# Mutating a minibinder against an Hpt domain-containing protein

The target is an Hpt domain-containing protein from Roseibium.

Target sequence: MSLSKLDVLIAHHCETLKEMMNELTKLYRQGSSSGLPDAHTMGVLHKIKGSSGTIGFMNVNAAAASLEALLQASAANGWERDAYRCEIEKHLMSLENLVREIRPEQSSLFGRKI

Starting binder: SSSSEEEKELKELIAEALSVLIELRIEEAKESGVSPEKIAEFKKSARKFLDDLRNEKDPEELIIEVLSKISDAFDYVAGKN

Computed backbone of the complex, before any changes:
Amino acid sequence: MSLSKLDVLIAHHCETLKEMMNELTKLYRQGSSSGLPDAHTMGVLHKIKGSSGTIGFMNVNAAAASLEALLQASAANGWERDAYRCEIEKHLMSLENLVREIRPEQSSLFGRKI
Amino acid sequence: SSSSEEEKELKELIAEALSVLIELRIEEAKESGVSPEKIAEFKKSARKFLDDLRNEKDPEELIIEVLSKISDAFDYVAGKN
Repeated sequence: MSLSKLDVLIAHHCETLKEMMNELTKLYRQGSSSGLPDAHTMGVLHKIKGSSGTIGFMNVNAAAASLEALLQASAANGWERDAYRCEIEKHLMSLENLVREIRPEQSSLFGRKI
Repeated sequence: SSSSEEEKELKELIAEALSVLIELRIEEAKESGVSPEKIAEFKKSARKFLDDLRNEKDPEELIIEVLSKISDAFDYVAGKN
């Protein structure tokens, strides 16, 4: 049984997600001391969310969506003290753990006959 | 030269894999009862994303963007807002 071209793309995207997650973490920490994440940081998160959903990594998609929603709610209600920061960091850690352990077989599309 | 050929081969592999993803999304939309008109809109958007990828000099940078755009386009036409 050979890997399909889709399976190869899925495997390739696992490595891309790891790279993007590292970038997201760096951007968040560089900008997080006193302010909300900038548009570039939010854009990286959006791409992690959207791309993971398209390629069938639904747990990563859900975790990225939860973090995005929390950051958007924080921005809409005004950035408040450490209460939001703690919850954001919990969500960021959860997403990071999922991406660190990501495997192609976790995609709902992996191994699909076409 | 050798590097250029490897990039061309990767780009074609990516485009072919994305075509499969798009067809799977089309079948999902049909099974979910999405109108033929909305499916045609999605096909048109997806064709453009594939064309953009094929014209891109550095396709690896574009893959995540295309995957994200496919997500946005599908959510729009399938009513998953």

All structures and effects here are computed rather than measured, and each effect comes from comparing predicted interfaces.

## Candidate 1

A17E + L67K + S68Q ranks far worse than its parent, the starting binder. In the parent, A17 lies against target K5 and L9, S68 meets target K47, and L67 nestles among target H13, S51, T54 and I55. The candidate has no reliable pose, so its contacts are unknown. Burying new charges at 17 and 67 is a plausible cost.

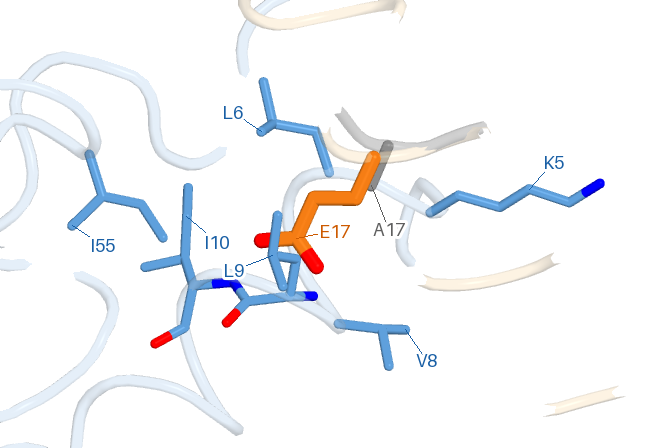
A17E laid onto the parent's pose near target K5, L6 and L9, with the old side chain gray, the new one orange and target residues blue. These views use one predicted model apiece and draw its polar contacts as dashes; only those that persist from model to model count as bonds in the text.

## Candidate 2

With E60L + E65D + S68K, predicted binding is weaker. The parent's E60 rests against target H12, and its E65 forms a salt bridge with target K47. A lysine at 68 might repel that same K47, but the model cannot place this candidate with confidence, so that is only an inference.

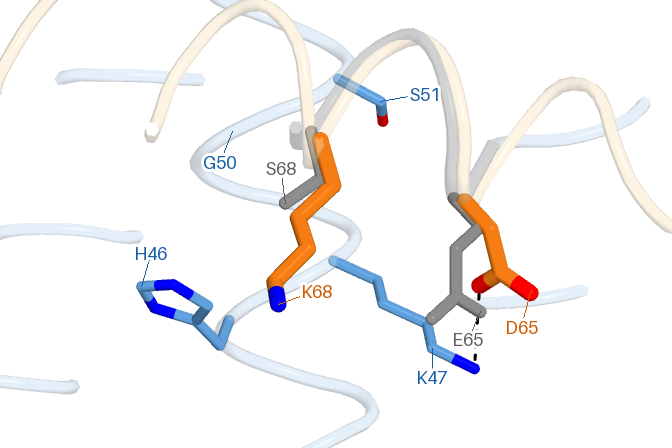
S68K and E65D near target H46, K47, G50 and S51.

## Candidate 3

R25Q + E65L + S68E comes out behind in the prediction. It replaces the arginine that hydrogen-bonds to the backbone of target G53 and the acid that pairs with target K47. A glutamate at 68 could in principle take over that pairing, but no dependable pose emerges to show it.

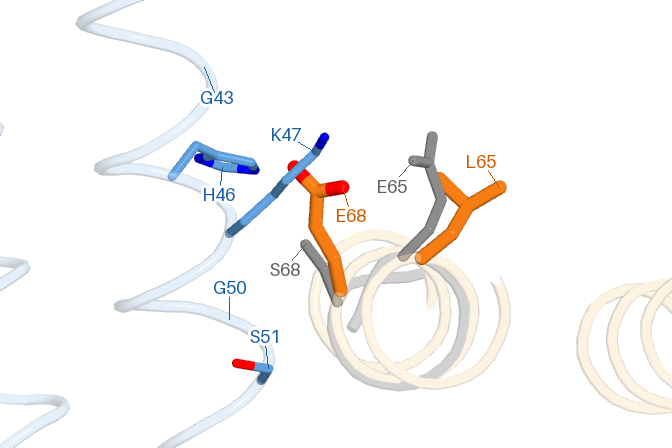
S68E and E65L near target H46, K47 and G50.

## Candidate 4

For E16R + R25L + E65Q, the predicted effect is strongly negative, and the binding pose is uncertain. The parent's E16 and E65 form salt bridges with target K5 and K47. Arginine reverses the first charge, glutamine neutralizes the second, and leucine lacks the hydrogen-bonding side chain of R25. Any of these losses could contribute.

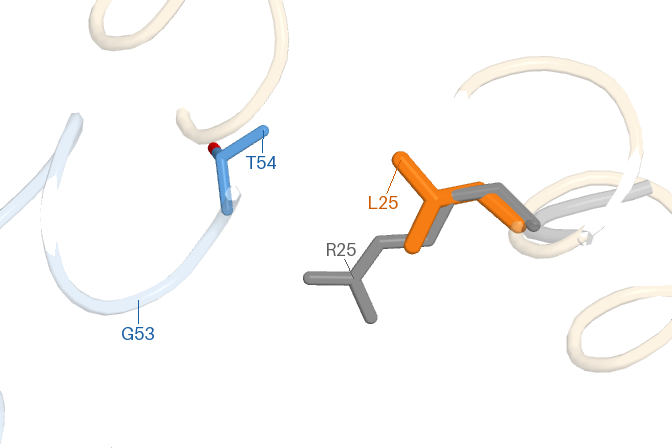
R25L beside target G53 and T54.

## Candidate 5

I64V makes the modelled interaction stronger. The isoleucine touches target H13, T16, M20, K47 and S51, while valine keeps only M20 and K47 in this model. Fewer contacts would not explain a gain by themselves. Perhaps the site is tight, and shedding a methyl group lets helix 3 settle more comfortably while keeping a branched, hydrophobic side chain. This candidate becomes the parent.

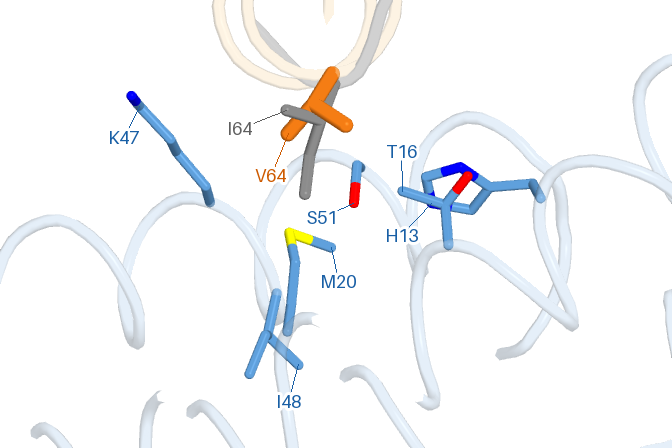
I64V among target H13, T16, M20, K47 and S51.

## Candidate 6

L21I + E65D + S68A ranks better. Binder I21 keeps the leucine's contact with target L6 and adds L109. The shorter D65 preserves the salt bridge with target K47, and A68 still lies against that lysine.

Elsewhere, binder A17 reaches target L6, I63 reaches target L9 and R25 hydrogen-bonds to the backbone of target T54, while L24 loses target I114. This suggests a small repacking, with no single mutation to credit. E65D also appeared in candidate 2, so that setback may have come from its companions. All three mutations carry forward.

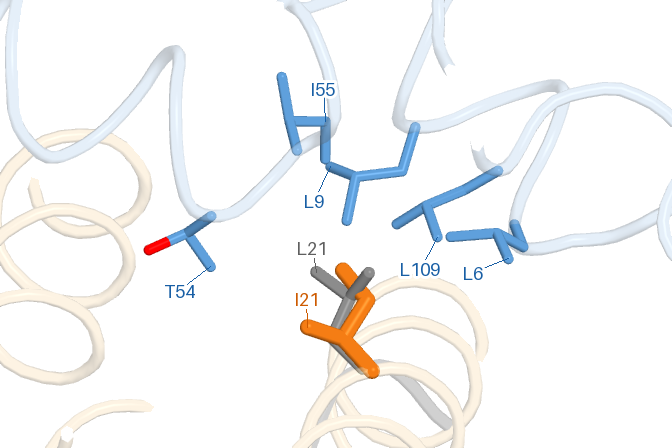
L21I near target L6, L9, T54, I55 and L109.

## Candidate 7

Predicted binding is much weaker with L67K + A68R + I70V, and no trustworthy pose is found. The parent's L67 fills the site lined by target H13, S51, T54 and I55, with I70 also covering T54. As in candidate 1, lysine at 67 probably pays for being buried. Arginine at 68 also brings bulk and like charge next to target K47.

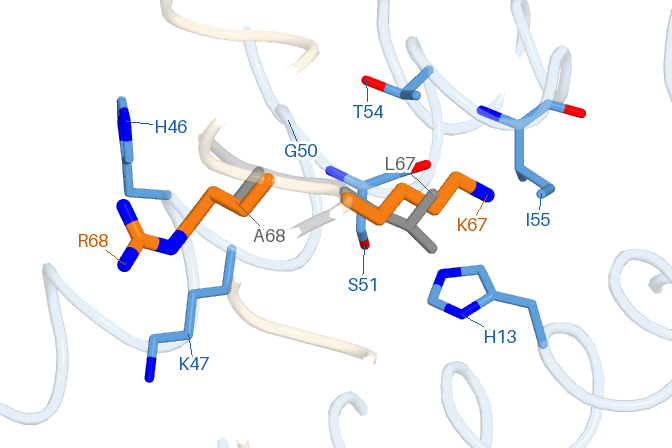
L67K and A68R laid onto the parent's pose near target H13, K47, S51, T54 and I55.

## Candidate 8

L13T + I14F + R25K comes out far ahead in the prediction. Binder I14 had no consistent target contact, whereas F14 lies against target L9 and H12. T13 retains the leucine's contacts with target K5 and V8. K25 only grazes target G53 and T54, giving up the arginine's hydrogen bonds, and binder L18 and I21 lose their packing with target L9 and L109, respectively.

The phenylalanine is the likeliest source of the gain, since a broad ring suits both a leucine and a histidine's flat face, although it is not tested alone. This is the new parent.

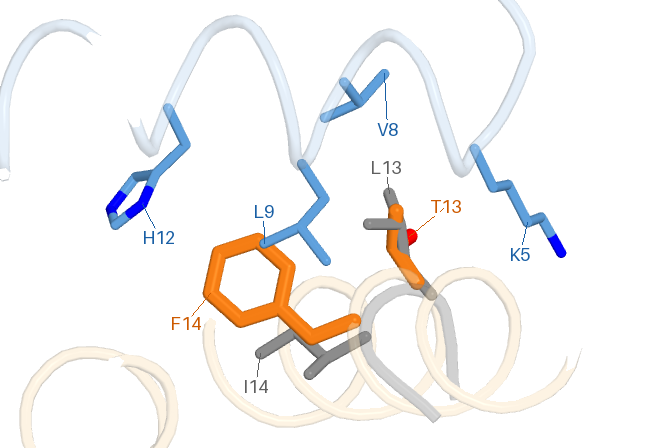
L13T and I14F beside target K5, V8, L9 and H12.

## Candidate 9

A78I leaves predicted binding essentially unchanged. Position 78 is near the end of helix 3, where neither side chain makes lasting contact with the target. The added hydrophobic surface has no partner there, and the parent keeps its alanine.

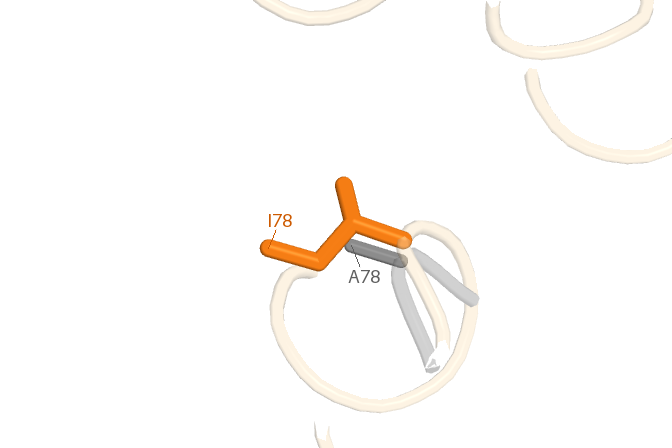
A78I, with no target residue close enough to draw.

## Candidate 10

S71A ranks about level with the parent. Both residues sit against target G50, and both keep a backbone hydrogen bond to target T54. The serine hydroxyl therefore seems dispensable, with either small residue fitting this close approach. S71 stays.

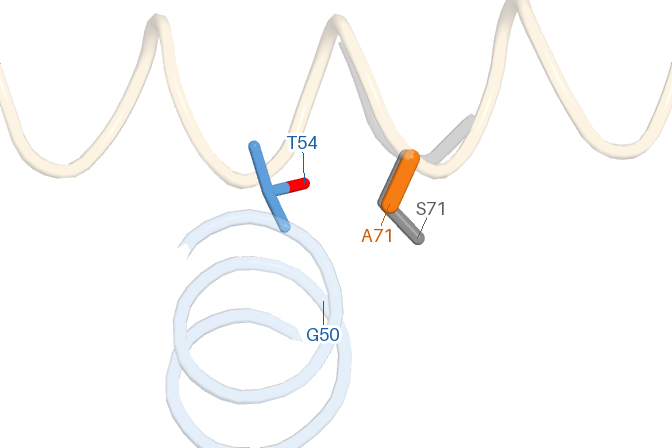
S71A next to target G50 and T54.

## Candidate 11

The modelled interaction gets much weaker with L24W + K25D + L67N, which has no well-defined pose. Tryptophan adds considerable bulk where binder L24 meets target R112, and aspartate reverses a charge at the rim near target G53. Asparagine puts a polar amide into the site that L67 fills. This fits a need for hydrophobicity at 67, though each replacement there has come with other mutations.

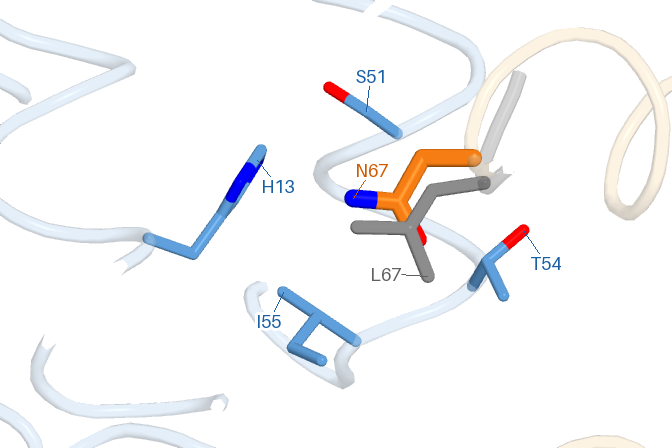
L67N laid onto the parent's pose among target H13, S51, T54 and I55.

## Candidate 12

The predicted effect of S3T + L24I + K48G is neutral. Binder positions 3 and 48 stay clear of the target. I24 keeps the contact with target R112 and adds L109 and I114, yet the ranking hardly moves. These residues lie in the target's terminal loop, where extra contact may be worth little. The parent is retained.

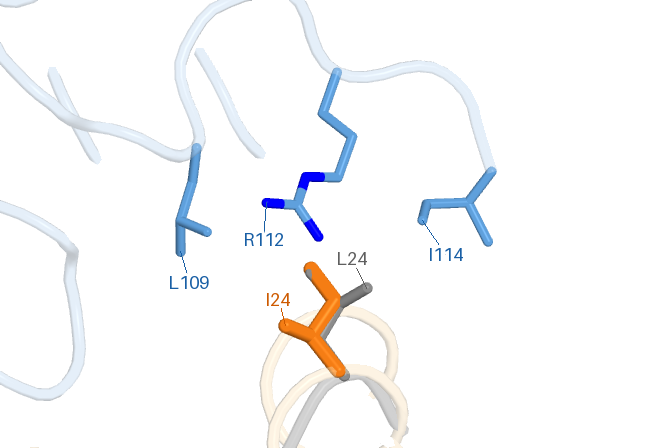
L24I near target L109, R112 and I114.

## Candidate 13

D52M makes no real difference to the prediction. This position on binder helix 2 has no steady target contact as either aspartate or methionine, consistent with helices 1 and 3 forming the binding face. The mutation is not kept.

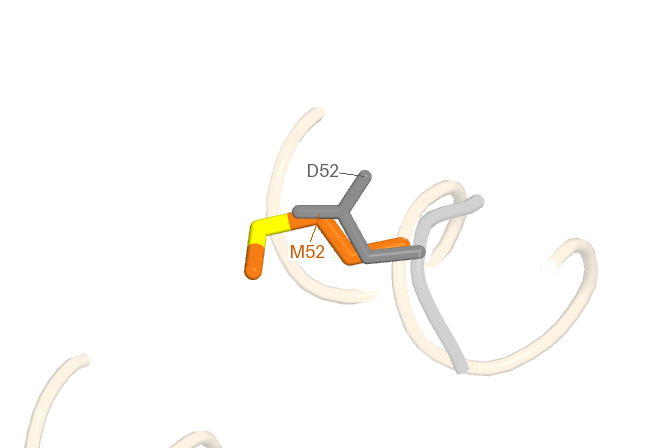
D52M, with no target residue within drawing range.

## Candidate 14

I21M ranks far worse. The parent's isoleucine touches target L6, while methionine extends to T54, I55 and L109 as well. Meanwhile, binder L67 loses target I55, V64 loses the contact with target T16 that it has in the parent, and A68 gains target G50.

The longer side chain may intrude on the space L67 uses and shift helix 3. Because this is a single mutation, it shows clearly that touching more of the target can still harm the predicted fit.

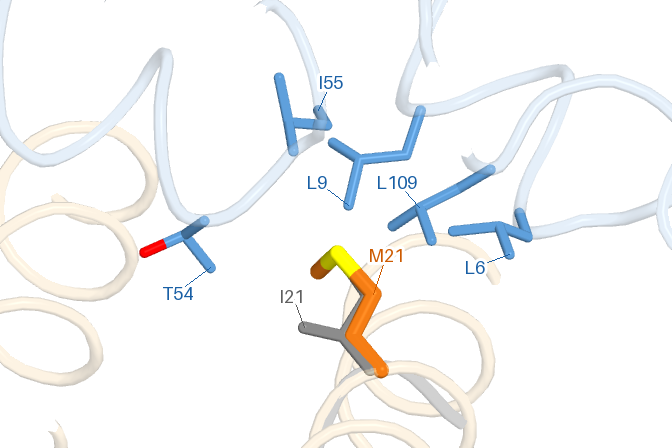
I21M near target L6, T54, I55 and L109.

## Candidate 15

F14L + A17L + E60F falls far behind in the prediction. Binder L14 only brushes target L9 and loses H12. L17 meets the same target L6 and L9 as alanine, and F60 meets H12 as glutamate did.

Binder I21 and A68 gain contacts, but T13 loses target V8 and E16 loses its salt bridge with target K5. Extra bulk at 17 may push helix 1 away, compounding the loss of the ring at 14.

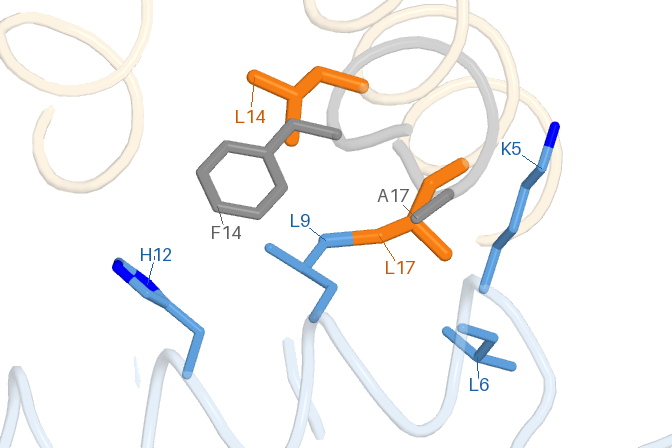
A17L and F14L beside target K5, L6, L9 and H12.

## Candidate 16

Predicted binding weakens with F14I + V20L + L24N. Back as isoleucine, binder position 14 again has no consistent contact. L20 adds target L6 to its contact with I114, N24 touches target L109 and hydrogen-bonds to R112, and L18 regains target L9.

Against these gains, binder T13, A17 and L67 lose target V8, L6 and I55, respectively. New contacts around the loop apparently do not make up for losing the ring and loosening the central packing.

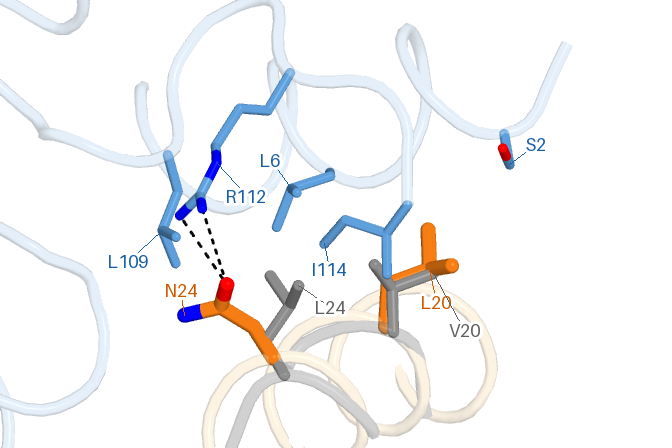
L24N and V20L near target L6, L109, R112 and I114.

## Candidate 17

A40E ranks about the same as the parent. It is another position on binder helix 2, and neither residue engages the target, so the added charge has no evident partner across the interface. A40 remains.

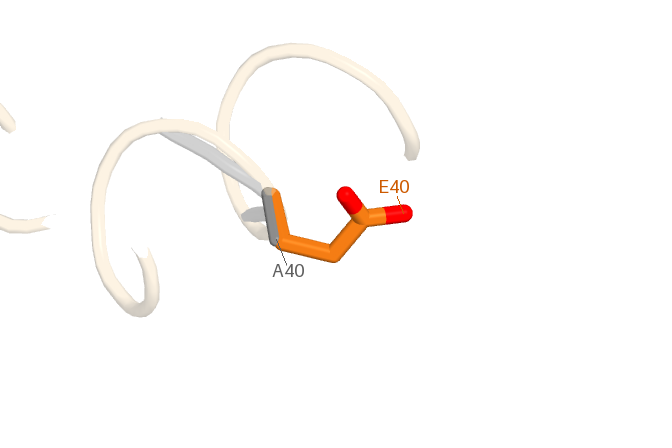
A40E, with no target residue near enough to show.

## Candidate 18

I70Q has a large negative predicted effect. Glutamine still lies against target T54 and even adds a hydrogen bond to it, while binder I21 picks up target L109. The contacts alone do not explain the drop. One possibility is that isoleucine supplies nonpolar cover for the threonine's methyl group and supports the binder's own helix packing, which an amide would do poorly.

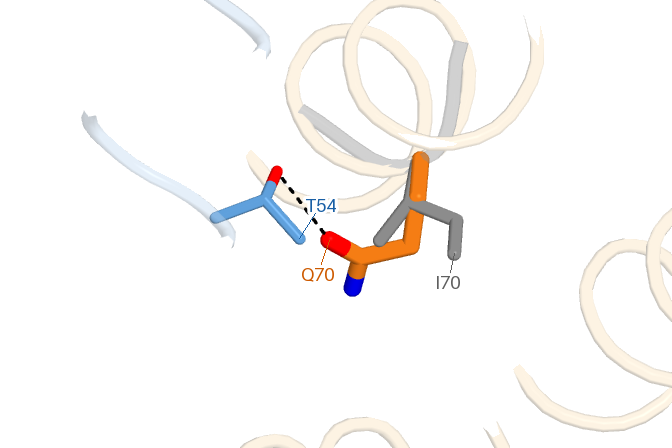
I70Q beside target T54.

## Candidate 19

With F14M + L18K + I21L, the modelled interaction is much weaker. Binder M14 keeps target L9 but loses H12, and K18 gives up the leucine's marginal contact with target L9. L21 touches target L6 and now I55, while V64 loses target T16, echoing I21M.

Binder L10 and L24 gain target H12 and L109, respectively, but binder E60 comes close to the like-charged target E19. Both the missing ring and a shifted helix 3 could contribute.

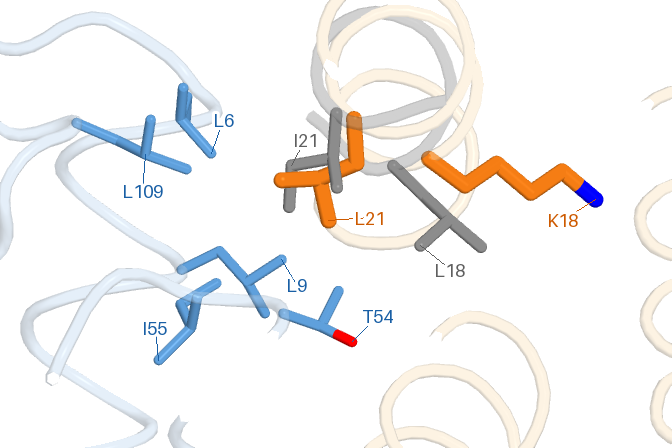
I21L and L18K near target L6, L9, T54 and I55.

## What the predictions favor

The best design overall is candidate 8. It carries L13T + I14F + L21I + R25K + I64V + E65D + S68A, ranks far better than the start and has a confidently predicted interface.

Final binder: SSSSEEEKELKETFAEALSVIIELKIEEAKESGVSPEKIAEFKKSARKFLDDLRNEKDPEELIVDVLAKISDAFDYVAGKN

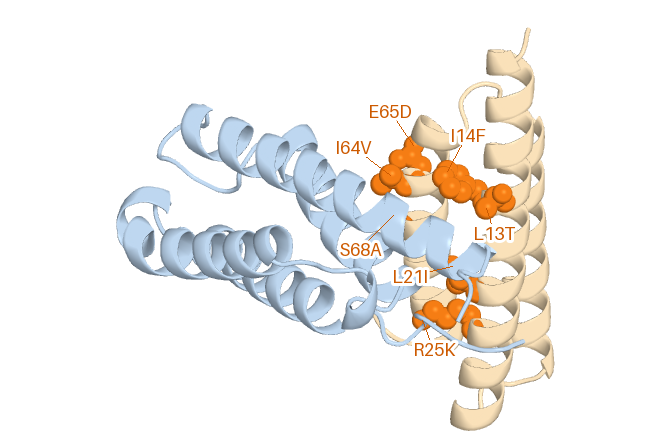
The final complex, with the target pale blue, the binder pale orange and side chains that differ from the start as orange spheres.

On binder helix 1, the predictions favor an aromatic ring at 14 against target L9 and H12. Every candidate that removes F14 ranks worse, though always with other mutations. They also favor a small alanine at 17 and isoleucine at 21, both facing target L6.

On helix 3, they favor valine at 64 against target T16, M20 and K47, leucine at 67 among target H13, S51, T54 and I55, and a hydrophobic isoleucine at 70 over target T54. Small residues suit 68 and 71. Around this core, the best design keeps acids at 16 and 65 to pair with target K5 and K47, and D72 hydrogen-bonds to target H46.

The clearest things to avoid are methionine at 21 and glutamine at 70, each costly in the prediction despite new interactions. Combined mutations also argue against charged or polar residues at 67 and larger ones at 17 or 68. The changes tried on helix 2, near the binder's ends and against the target's terminal loop bring no predicted gain.